The target is a helix-turn-helix domain-containing protein from Actinomycetes.

Target sequence: MTDRLYSVEQVADLLGLHVRTVRSYVRDGKLPAARIGKQYRIAHDELEAFTGLPIPAPQPAEPADRHADVSCIVEIDGVDRGTADRITTLLTASAATRGHGDRPMRVETGYDPARSRLKVILLGGLADTARLLDYMDGVLAS

Starting minibinder sequence: GSLSVENLKTIYRKDGIVSFKFRIDIPTERMTIEMIVTDYDPEGEKTAEEVAQELYDRFSRVLGL

A model of the two together, with the target as the first chain:
Amino acid sequence: MTDRLYSVEQVADLLGLHVRTVRSYVRDGKLPAARIGKQYRIAHDELEAFTGLPIPAPQPAEPADRHADVSCIVEIDGVDRGTADRITTLLTASAATRGHGDRPMRVETGYDPARSRLKVILLGGLADTARLLDYMDGVLAS
Amino acid sequence: GSLSVENLKTIYRKDGIVSFKFRIDIPTERMTIEMIVTDYDPEGEKTAEEVAQELYDRFSRVLGL
């Protein structure tokens, strides 16, 4: 049993939602939260009830993940503008919900239509970078 | 499809900070990835070869290599 309390930012990260979306759920009473000072705290059980799914307790980052910074450049050839736009939207939205704590996640993309080439720059922690690469690979494989 | 992975291991030391550079080519996705991972083992408990292998294994798993 987990008695953990989550911040709005942590809930957004766990659910893959924008922080503003989680805040609206709290303000509208859809996601019960306790206010402690100027901050809202959400109980683990309330979060599971909201999703209808078991939520694993946050696992500690692997020891190597705690300190590593990653600078990553991805080049993808033969990608049309529609697919490039989907990747850009996915990565930008995902980065906005990641990088909490001392490891912000930043994404930059550039599409060259003359070459049908998408360039992506990822700056962040190891776990966040790995996740965004997985997302990108998933879009290209579909 | 077959995958091609190229690792370019570079150890850069400045003020106790160690960086590793990797290149991964994934021909089936027409994707190339270059990454620099800094401060992976800040305690210095692992050899450079061990660190390179761990990072390779991690990203190979993520990318389905």
């Amino acid at each position: 049993m987990t008695d953990r309390l989550y911040s709005v930012e942590q809930v957004a990260d766990l659910l893959g939602l924008h922080v503003r979306t989680v805040r609206s759920y709290v303000r509208d009473g859809k996601l019960p939260a306790a206010r402690i000072g100027k901050q809202y705290r959400i109980a683990h059980d309330e979060l599971e009830a909201f999703t209808g799914l078991p939520i694993p307790a946050p696992q500690p980052a692997e020891p190597a993940d705690r300190h590593a910074d990653v600078s990553c450049i991805v080049e993808i050839d033969g990608v049309d503008r529609g697919t490039a736009d989907r990747i850009t939207t996915l990565l930008t939205a995902s980065a906005a919900t990641r990088g909490h704590g001392d490891r912000p996640m930043r994404v930059e993309t550039g599409y060259d239509p003359a070459r049908s080439r998408l360039k992506v720059i990822l700056l962040g922690g190891l776990a966040d970078t790995a996740r965004l690469l997985d997302y990108m690979d998933g879009v290209l494989a579909s | 499809g077959s995958l091609s992975v190229e690792n370019l291991k570079t150890i850069y030391r400045k003020d106790g900070i160690v960086s590793f550079k990797f290149r991964i080519d994934i021909p089936t996705e027409r994707m190339t990835i270059e990454m620099i991972v800094t401060d992976y083992d800040p305690e210095g408990e692992k050899t450079a070869e061990e660190v390179a292998q761990e990072l390779y294994d991690r990203f190979s798993r993520v990318l389905g290599l």

All structures and binding effects described here are computed predictions, not measurements.

## Mutant 1: position 41

The binder substitution Asp41→Val leaves predicted binding about the same, so the starting design stays. Position 41 lies on the binder's third strand, which pairs with a target strand, but neither side chain makes a lasting contact. Nearby, binder Asp39 gains packing against target Ala68, while binder Tyr40 loses it with target Leu126.

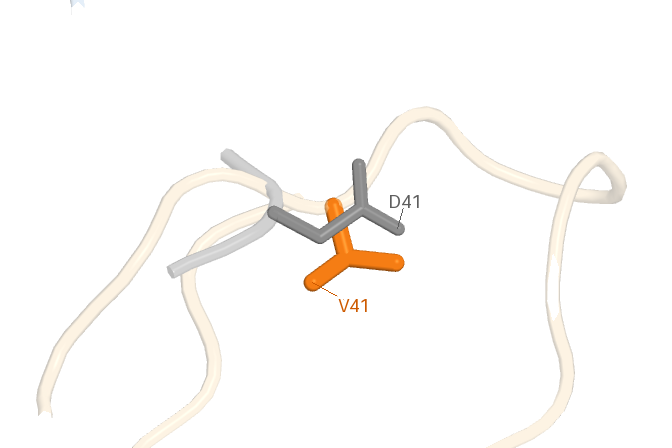
Asp41→Val, with the old side chain gray and the new one orange; target residues, otherwise blue, are too distant to appear. These views use one predicted model apiece and draw its polar contacts as dashes; some don't hold up in repeat predictions, and the text doesn't count them.

## Mutant 2: positions 30, 36 and 39

With Arg30→Glu, Ile36→Glu and Asp39→Pro, the modelled interaction gets weaker. In a binder loop, Glu30 still touches target Asp77 but lacks arginine's hydrogen bond to the backbone of target Gly78. On the third strand, Glu36 keeps the backbone bond to target Ser71, and position 39 still only grazes the target. The lost bond may matter, as may proline's poor fit to strands.

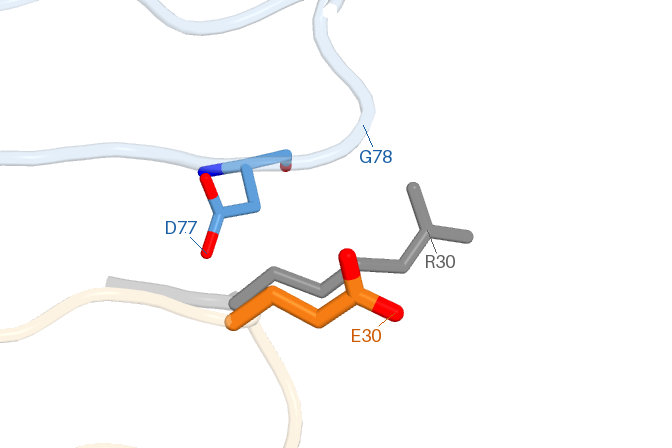
Arg30→Glu beside target Asp77 and Gly78.

## Mutant 3: positions 29, 34 and 37

Combining Glu29→Tyr, Glu34→Asp and Val37→Arg gives a far poorer predicted binder. It cannot be placed reliably, so its contacts are unknown. Previously, binder Glu29 touched target Leu140, binder Glu34 paired with the backbone of target Ile73, and binder Val37 rested on target Val70. A long, charged arginine at that last, nonpolar contact is one plausible cause.

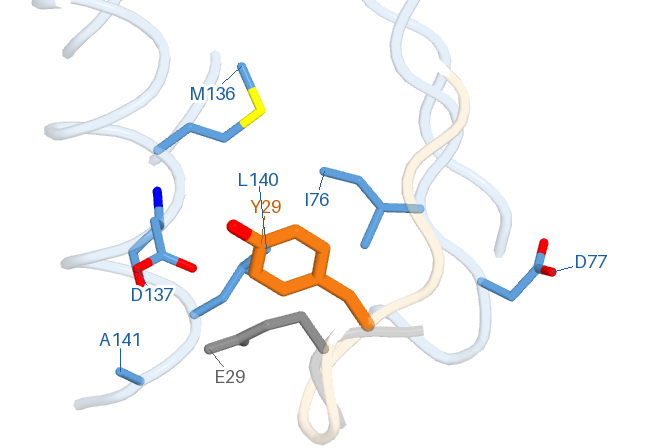
Glu29→Tyr, overlaid on the earlier pose, near target Asp137, Leu140 and Ala141.

## Mutant 4: positions 29 and 60

The pair Glu29→Pro and Ser60→Ala is predicted to destabilize the complex. Proline removes a negative charge from the loop near target Asp137 and preserves packing on target Leu140. Position 60, in the binder's helix, has no regular partner either way. Relieving charge repulsion would ordinarily help, so the contacts do not explain this result.

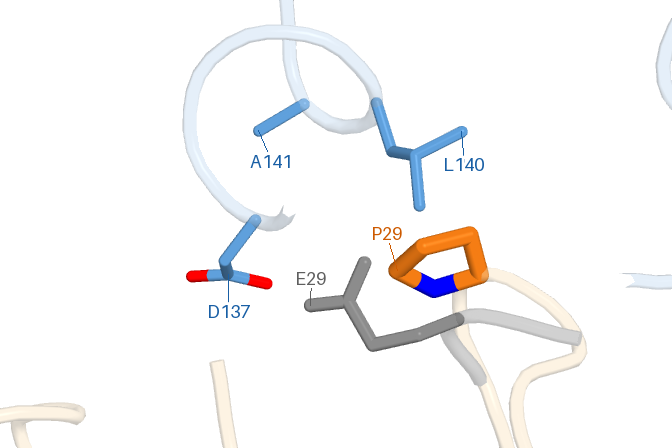
Glu29→Pro with target Asp137, Leu140 and Ala141.

## Mutant 5: positions 3, 11 and 41

When Leu3→Met, Ile11→Thr and Asp41→Val come together, the modelled interaction gets stronger, making this the best design so far. None of the three positions consistently touches the target, and the changes elsewhere match those in mutant 1. Since Asp41→Val alone was neutral, the gain probably involves one or both first-strand substitutions, at 3 and 11, though no contact shows how.

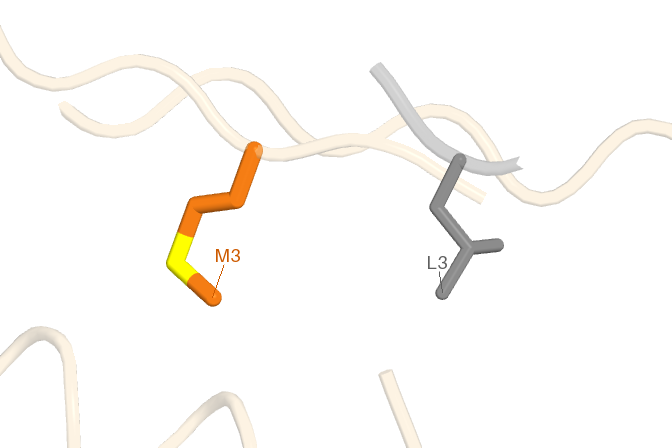
Leu3→Met, with the old binder overlaid on the new pose and no target residue in range.

## Mutant 6: position 45

Glu45→Asp makes a poorer predicted binder and is dropped. This loop residue has no lasting target contact at either length, yet the binder shifts. Its Glu29 and Met31 leave target Leu140, and its Asp39 approaches the like-charged target Asp69. Those costs may outweigh gains such as a salt bridge from binder Glu43 to target Arg66.

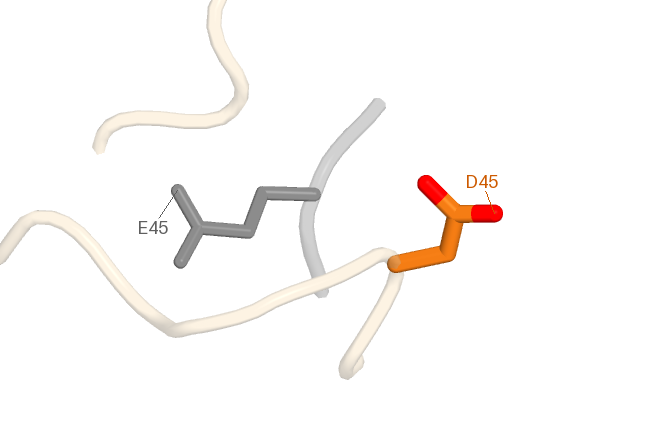
Glu45→Asp, with the old binder overlaid on the new pose and no target residue nearby.

## Mutant 7: positions 4 and 33

Together, Ser4→Thr and Ile33→Met are predicted to stabilize the complex, and both are carried forward. On the pairing strand, isoleucine touched only target Val74, whereas the longer, flexible methionine also reaches target Cys72 and Leu133. The binder's helix gains contacts too, although packing on target Val70 and Leu140 is lost. Wider hydrophobic reach could explain the gain, but Thr4, despite lacking target contacts, may contribute.

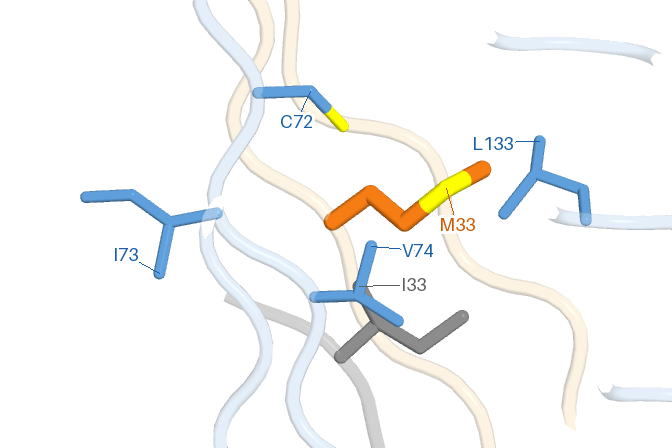
Ile33→Met among target Cys72, Ile73, Val74 and Leu133.

## Mutant 8: positions 17, 46 and 59

With Ile17→Tyr, Lys46→His and Phe59→Ile, the modelled interaction gets much weaker. From the binder's helix, Phe59 covered Leu126, Ala130 and Leu133 on a target helix, and the smaller isoleucine holds none of them. Position 17 remains out of contact, and His46 removes a like-charge encounter with target Arg66. Losing the aromatic ring is the likeliest cause, though it is not tested alone.

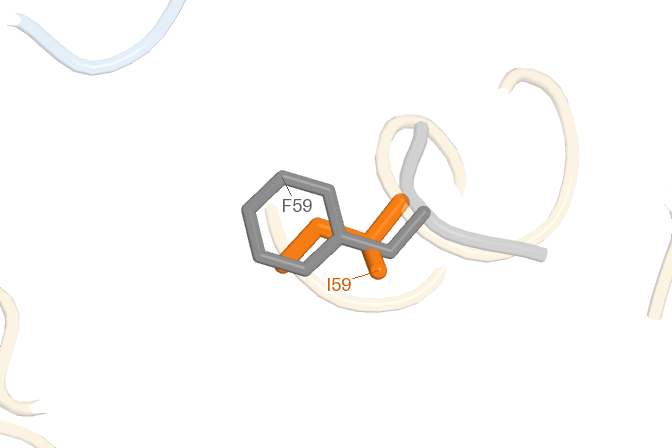
Phe59→Ile, with the old binder overlaid on the new pose and no target residue close enough to draw.

## Mutant 9: positions 30, 40 and 63

The mutant carrying Arg30→Glu, Tyr40→Glu and Leu63→Ala is a poorer predicted binder. Glu30 retains backbone pairing with target Asp77 but loses arginine's additional hydrogen bonds to that residue and target Gly78. In the helix, the short Ala63 gives up leucine's packing on target Asp137, while strand residue Glu40 merely brushes target His67. The losses at 30 and 63 could both contribute.

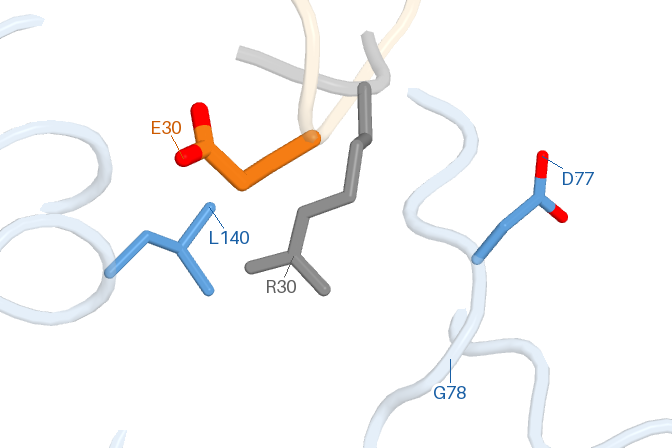
Arg30→Glu near target Asp77, Gly78 and Leu140.

## Mutant 10: positions 31, 40 and 55

Met31→Thr, Tyr40→Val and Leu55→Tyr are predicted to destabilize the complex severely. No trustworthy arrangement emerges, leaving only the old contacts as clues. Binder Met31 lay against target Val74 and Ile76, and binder Leu55 against target Leu126, while Tyr40 had no consistent partner. Threonine may be too short and polar for the first site, and tyrosine too bulky for the second.

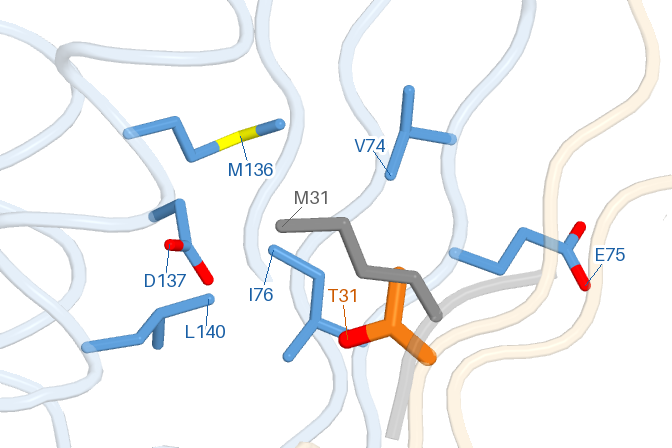
Met31→Thr with target residues including Val74, Ile76 and Leu140.

## Mutant 11: positions 30 and 35

Arg30→Asn with Met35→Lys yields a much poorer predicted binder, whose position on the target is uncertain. Met35 sat midway along the pairing strand against target Val70 and Cys72. Lysine is similar in length, but burying its charge on that nonpolar surface would probably be costly. Removing the arginine that bonded to target Asp77 and Gly78 may add to the damage.

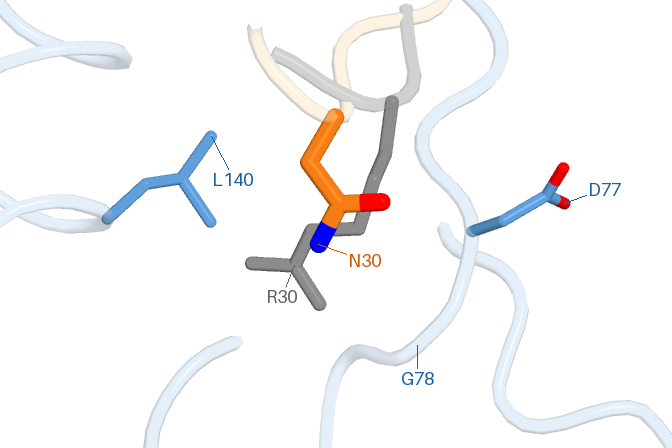
Arg30→Asn, overlaid on the earlier pose, beside target Asp77, Gly78 and Leu140.

## Mutant 12: positions 29 and 63

After Glu29→Lys and Leu63→Asp, the modelled interaction gets far weaker. Lys29 turns a repulsion with target Asp137 into a salt bridge, but Asp63 loses leucine's packing on that same residue. The binder shifts, and its Phe59 leaves target Leu126. Putting an acid where leucine met an acidic residue may cost more than the salt bridge returns.

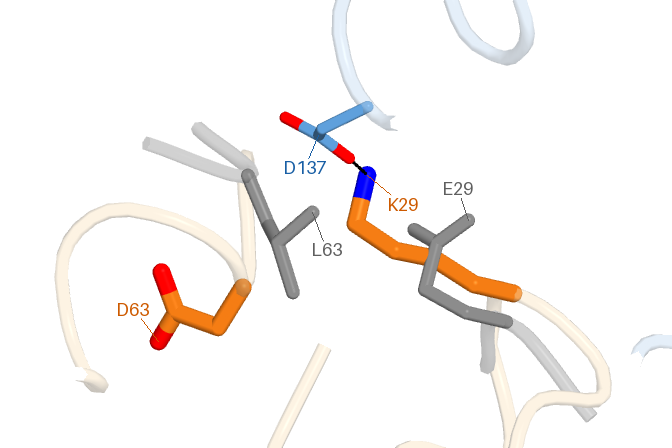
Glu29→Lys and Leu63→Asp around target Asp137, with the old binder overlaid on the new pose.

## Mutant 13: positions 55 and 63

Two helix substitutions, Leu55→Thr and Leu63→Tyr, are predicted to destabilize the complex greatly. Thr55 trades packing on target Leu126 for a hydrogen bond to target Arg66. Tyr63 leaves target Asp137 for target Leu126, Ala130 and Leu133, while binder Arg58 and Val62 lose contacts with that helix. Tyrosine's new contacts may therefore reflect a disturbed fit between the helices.

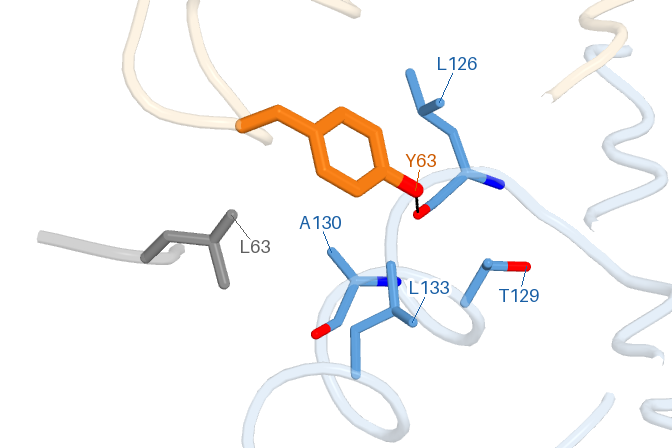
Leu63→Tyr with target Leu126, Thr129, Ala130 and Leu133, the old binder overlaid on the new pose.

## Mutant 14: position 27

Pro27→Val produces a better predicted binder, which becomes the best design so far. This second-strand position has no lasting target contact before or after. Elsewhere, binder Met31, Val37 and Val62 gain packing on target Leu140, Val70 and Leu133, respectively. The repulsion between binder Glu29 and target Asp137 disappears, as does some packing on target Cys72 and Asp77. Valine suits strands better than proline, so it may help indirectly through the binder's shape.

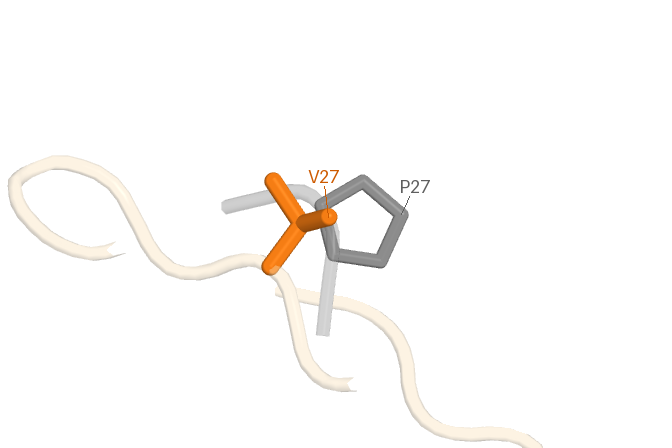
Pro27→Val, with the old binder overlaid on the new pose and no target residue within reach.

## Mutant 15: positions 32, 36 and 39

Thr32→Glu, Ile36→His and Asp39→Tyr leave the modelled interaction essentially unchanged and are not kept. Positions 32 and 36 still bond to target Glu75 and Ser71 through the backbone, which probably explains their tolerance. Tyr39 gives up aspartate's salt bridge to target Arg66 and only skims the surface, with no evident net cost in this combination.

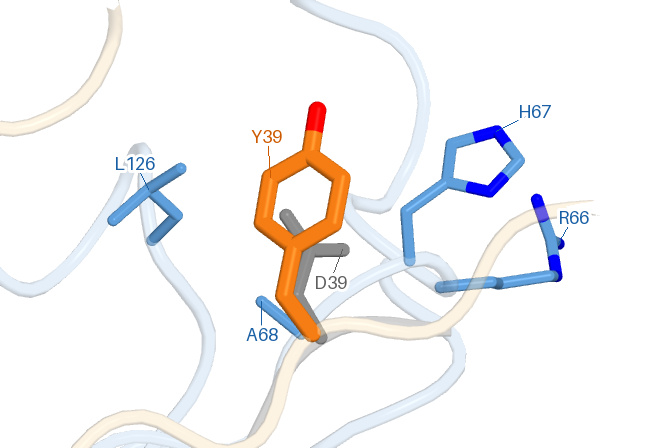
Asp39→Tyr near target Arg66, His67, Ala68 and Leu126.

## Mutant 16: positions 33 and 46

With Met33→Gln and Lys46→Gly, the modelled interaction gets weaker. Gln33 still touches target Val74 and Leu133, but a polar amide is probably a poor match for those hydrocarbon side chains. Gly46 removes a positive charge near target Arg66, though it may also loosen the binder's loop.

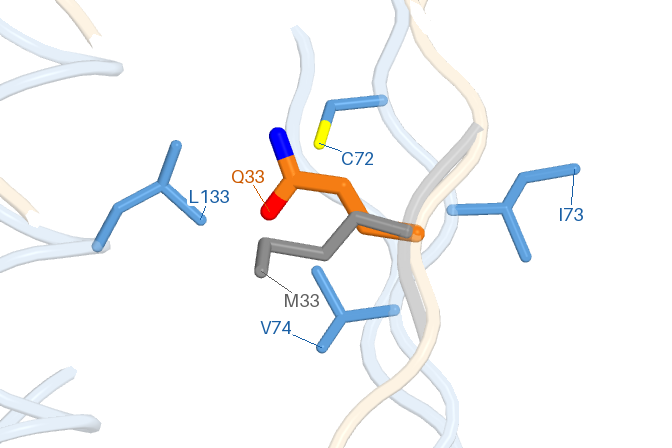
Met33→Gln among target Cys72, Ile73, Val74 and Leu133, with the old binder overlaid on the new pose.

## Mutant 17: positions 29, 33 and 60

Glu29→Pro, Met33→Ile and Ser60→Ala are predicted to stabilize the complex, and all three enter the best design so far. Ile33 maintains packing on target Val74 and Leu133, while positions 29 and 60 remain without partners. Binder Arg30 loses backbone pairing with target Asp77 and gains contact with target Ala141. These changes do not clearly explain the gain. Mutant 4 also had Pro29, Ile33 and Ala60, so their effect appears to depend on the substitutions accumulated since.

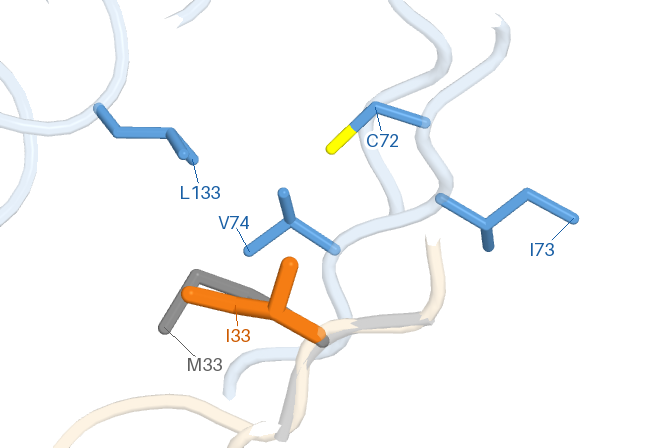
Met33→Ile beside target Cys72, Ile73, Val74 and Leu133, with the old binder overlaid on the new pose.

## Mutant 18: position 50

Glu50→His makes no appreciable difference to predicted binding and is not retained. Neither residue at this helix position holds a contact with the target, which may be why losing the charge matters little.

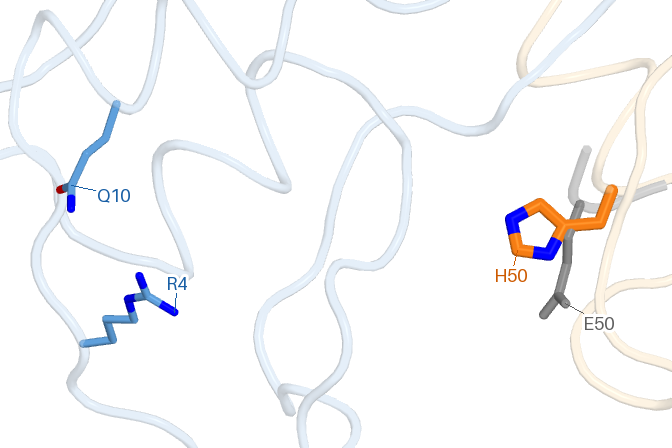
Glu50→His with target Arg4 and Gln10.

## Mutant 19: positions 38, 46 and 49

The combination of Thr38→Arg, Lys46→Glu and Glu49→His is a far poorer predicted binder. Arg38 keeps the backbone bond to target Asp69 and adds a hydrogen bond to target Ser71. Glu46 only grazes target Arg66, and position 49 stays out of contact. The cost may lie elsewhere: binder Asp39 loses its salt bridge to target Arg66 and nears target Asp69, binder Tyr40 loses its hydrogen bond to that aspartate, and binder Met35 leaves target Leu133.

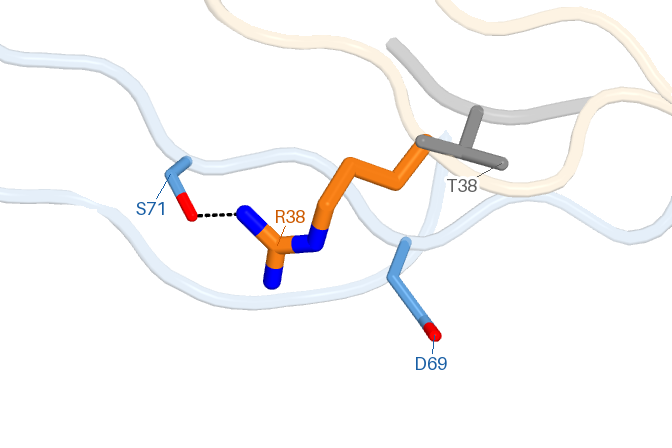
Thr38→Arg beside target Asp69 and Ser71.

## What the target wants from a binder

The best design overall is mutant 17, a far better predicted binder than the start. It carries Leu3→Met, Ser4→Thr, Ile11→Thr, Pro27→Val, Glu29→Pro, Asp41→Val and Ser60→Ala, with position 33 back at isoleucine.

Final sequence: GSMTVENLKTTYRKDGIVSFKFRIDIVTPRMTIEMIVTDYVPEGEKTAEEVAQELYDRFARVLGL

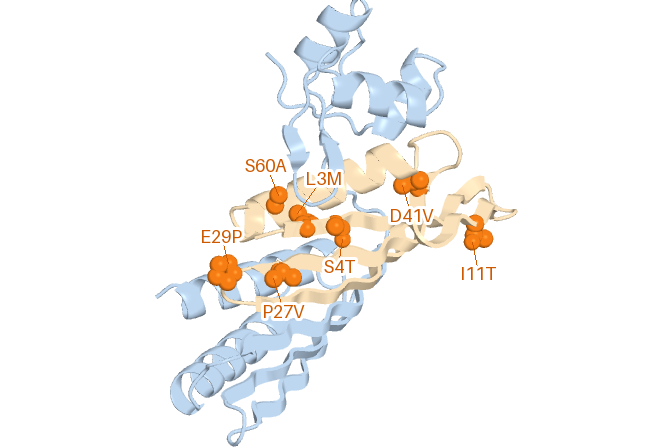
The final complex, with the target pale blue, the binder pale orange and side chains that differ from the start as orange spheres.

The predictions favor a binder strand that pairs with the target's, using backbone bonds from positions 32, 34, 36 and 38 to target Glu75, Ile73, Ser71 and Asp69. Between these positions they favor hydrophobic side chains: Met31, Ile or Met at 33, Met35 and Val37 cover target Val70, Cys72, Val74, Leu133 and Leu140.

On the binder's helix, the favored set is an aromatic Phe59 surrounded by aliphatic Leu55, Val62 and Leu63, which together with Arg58 meet the target helix from Leu126 to Asp137. Complementary charges sit at the edges of the final interface, where binder Arg30 pairs with target Asp137, and binder Asp39 and Glu54 with target Arg66.

The predictions argue against polar or charged residues at the hydrophobic positions, shrinking Phe59, and replacing Arg30, Leu55 or Leu63, although this evidence comes from combined substitutions. An added salt bridge or hydrogen bond does not rescue the mutants that also lose packing. Positions without direct contact deserve attention as well, since valine in place of proline at 27 is enough to strengthen the modelled interaction.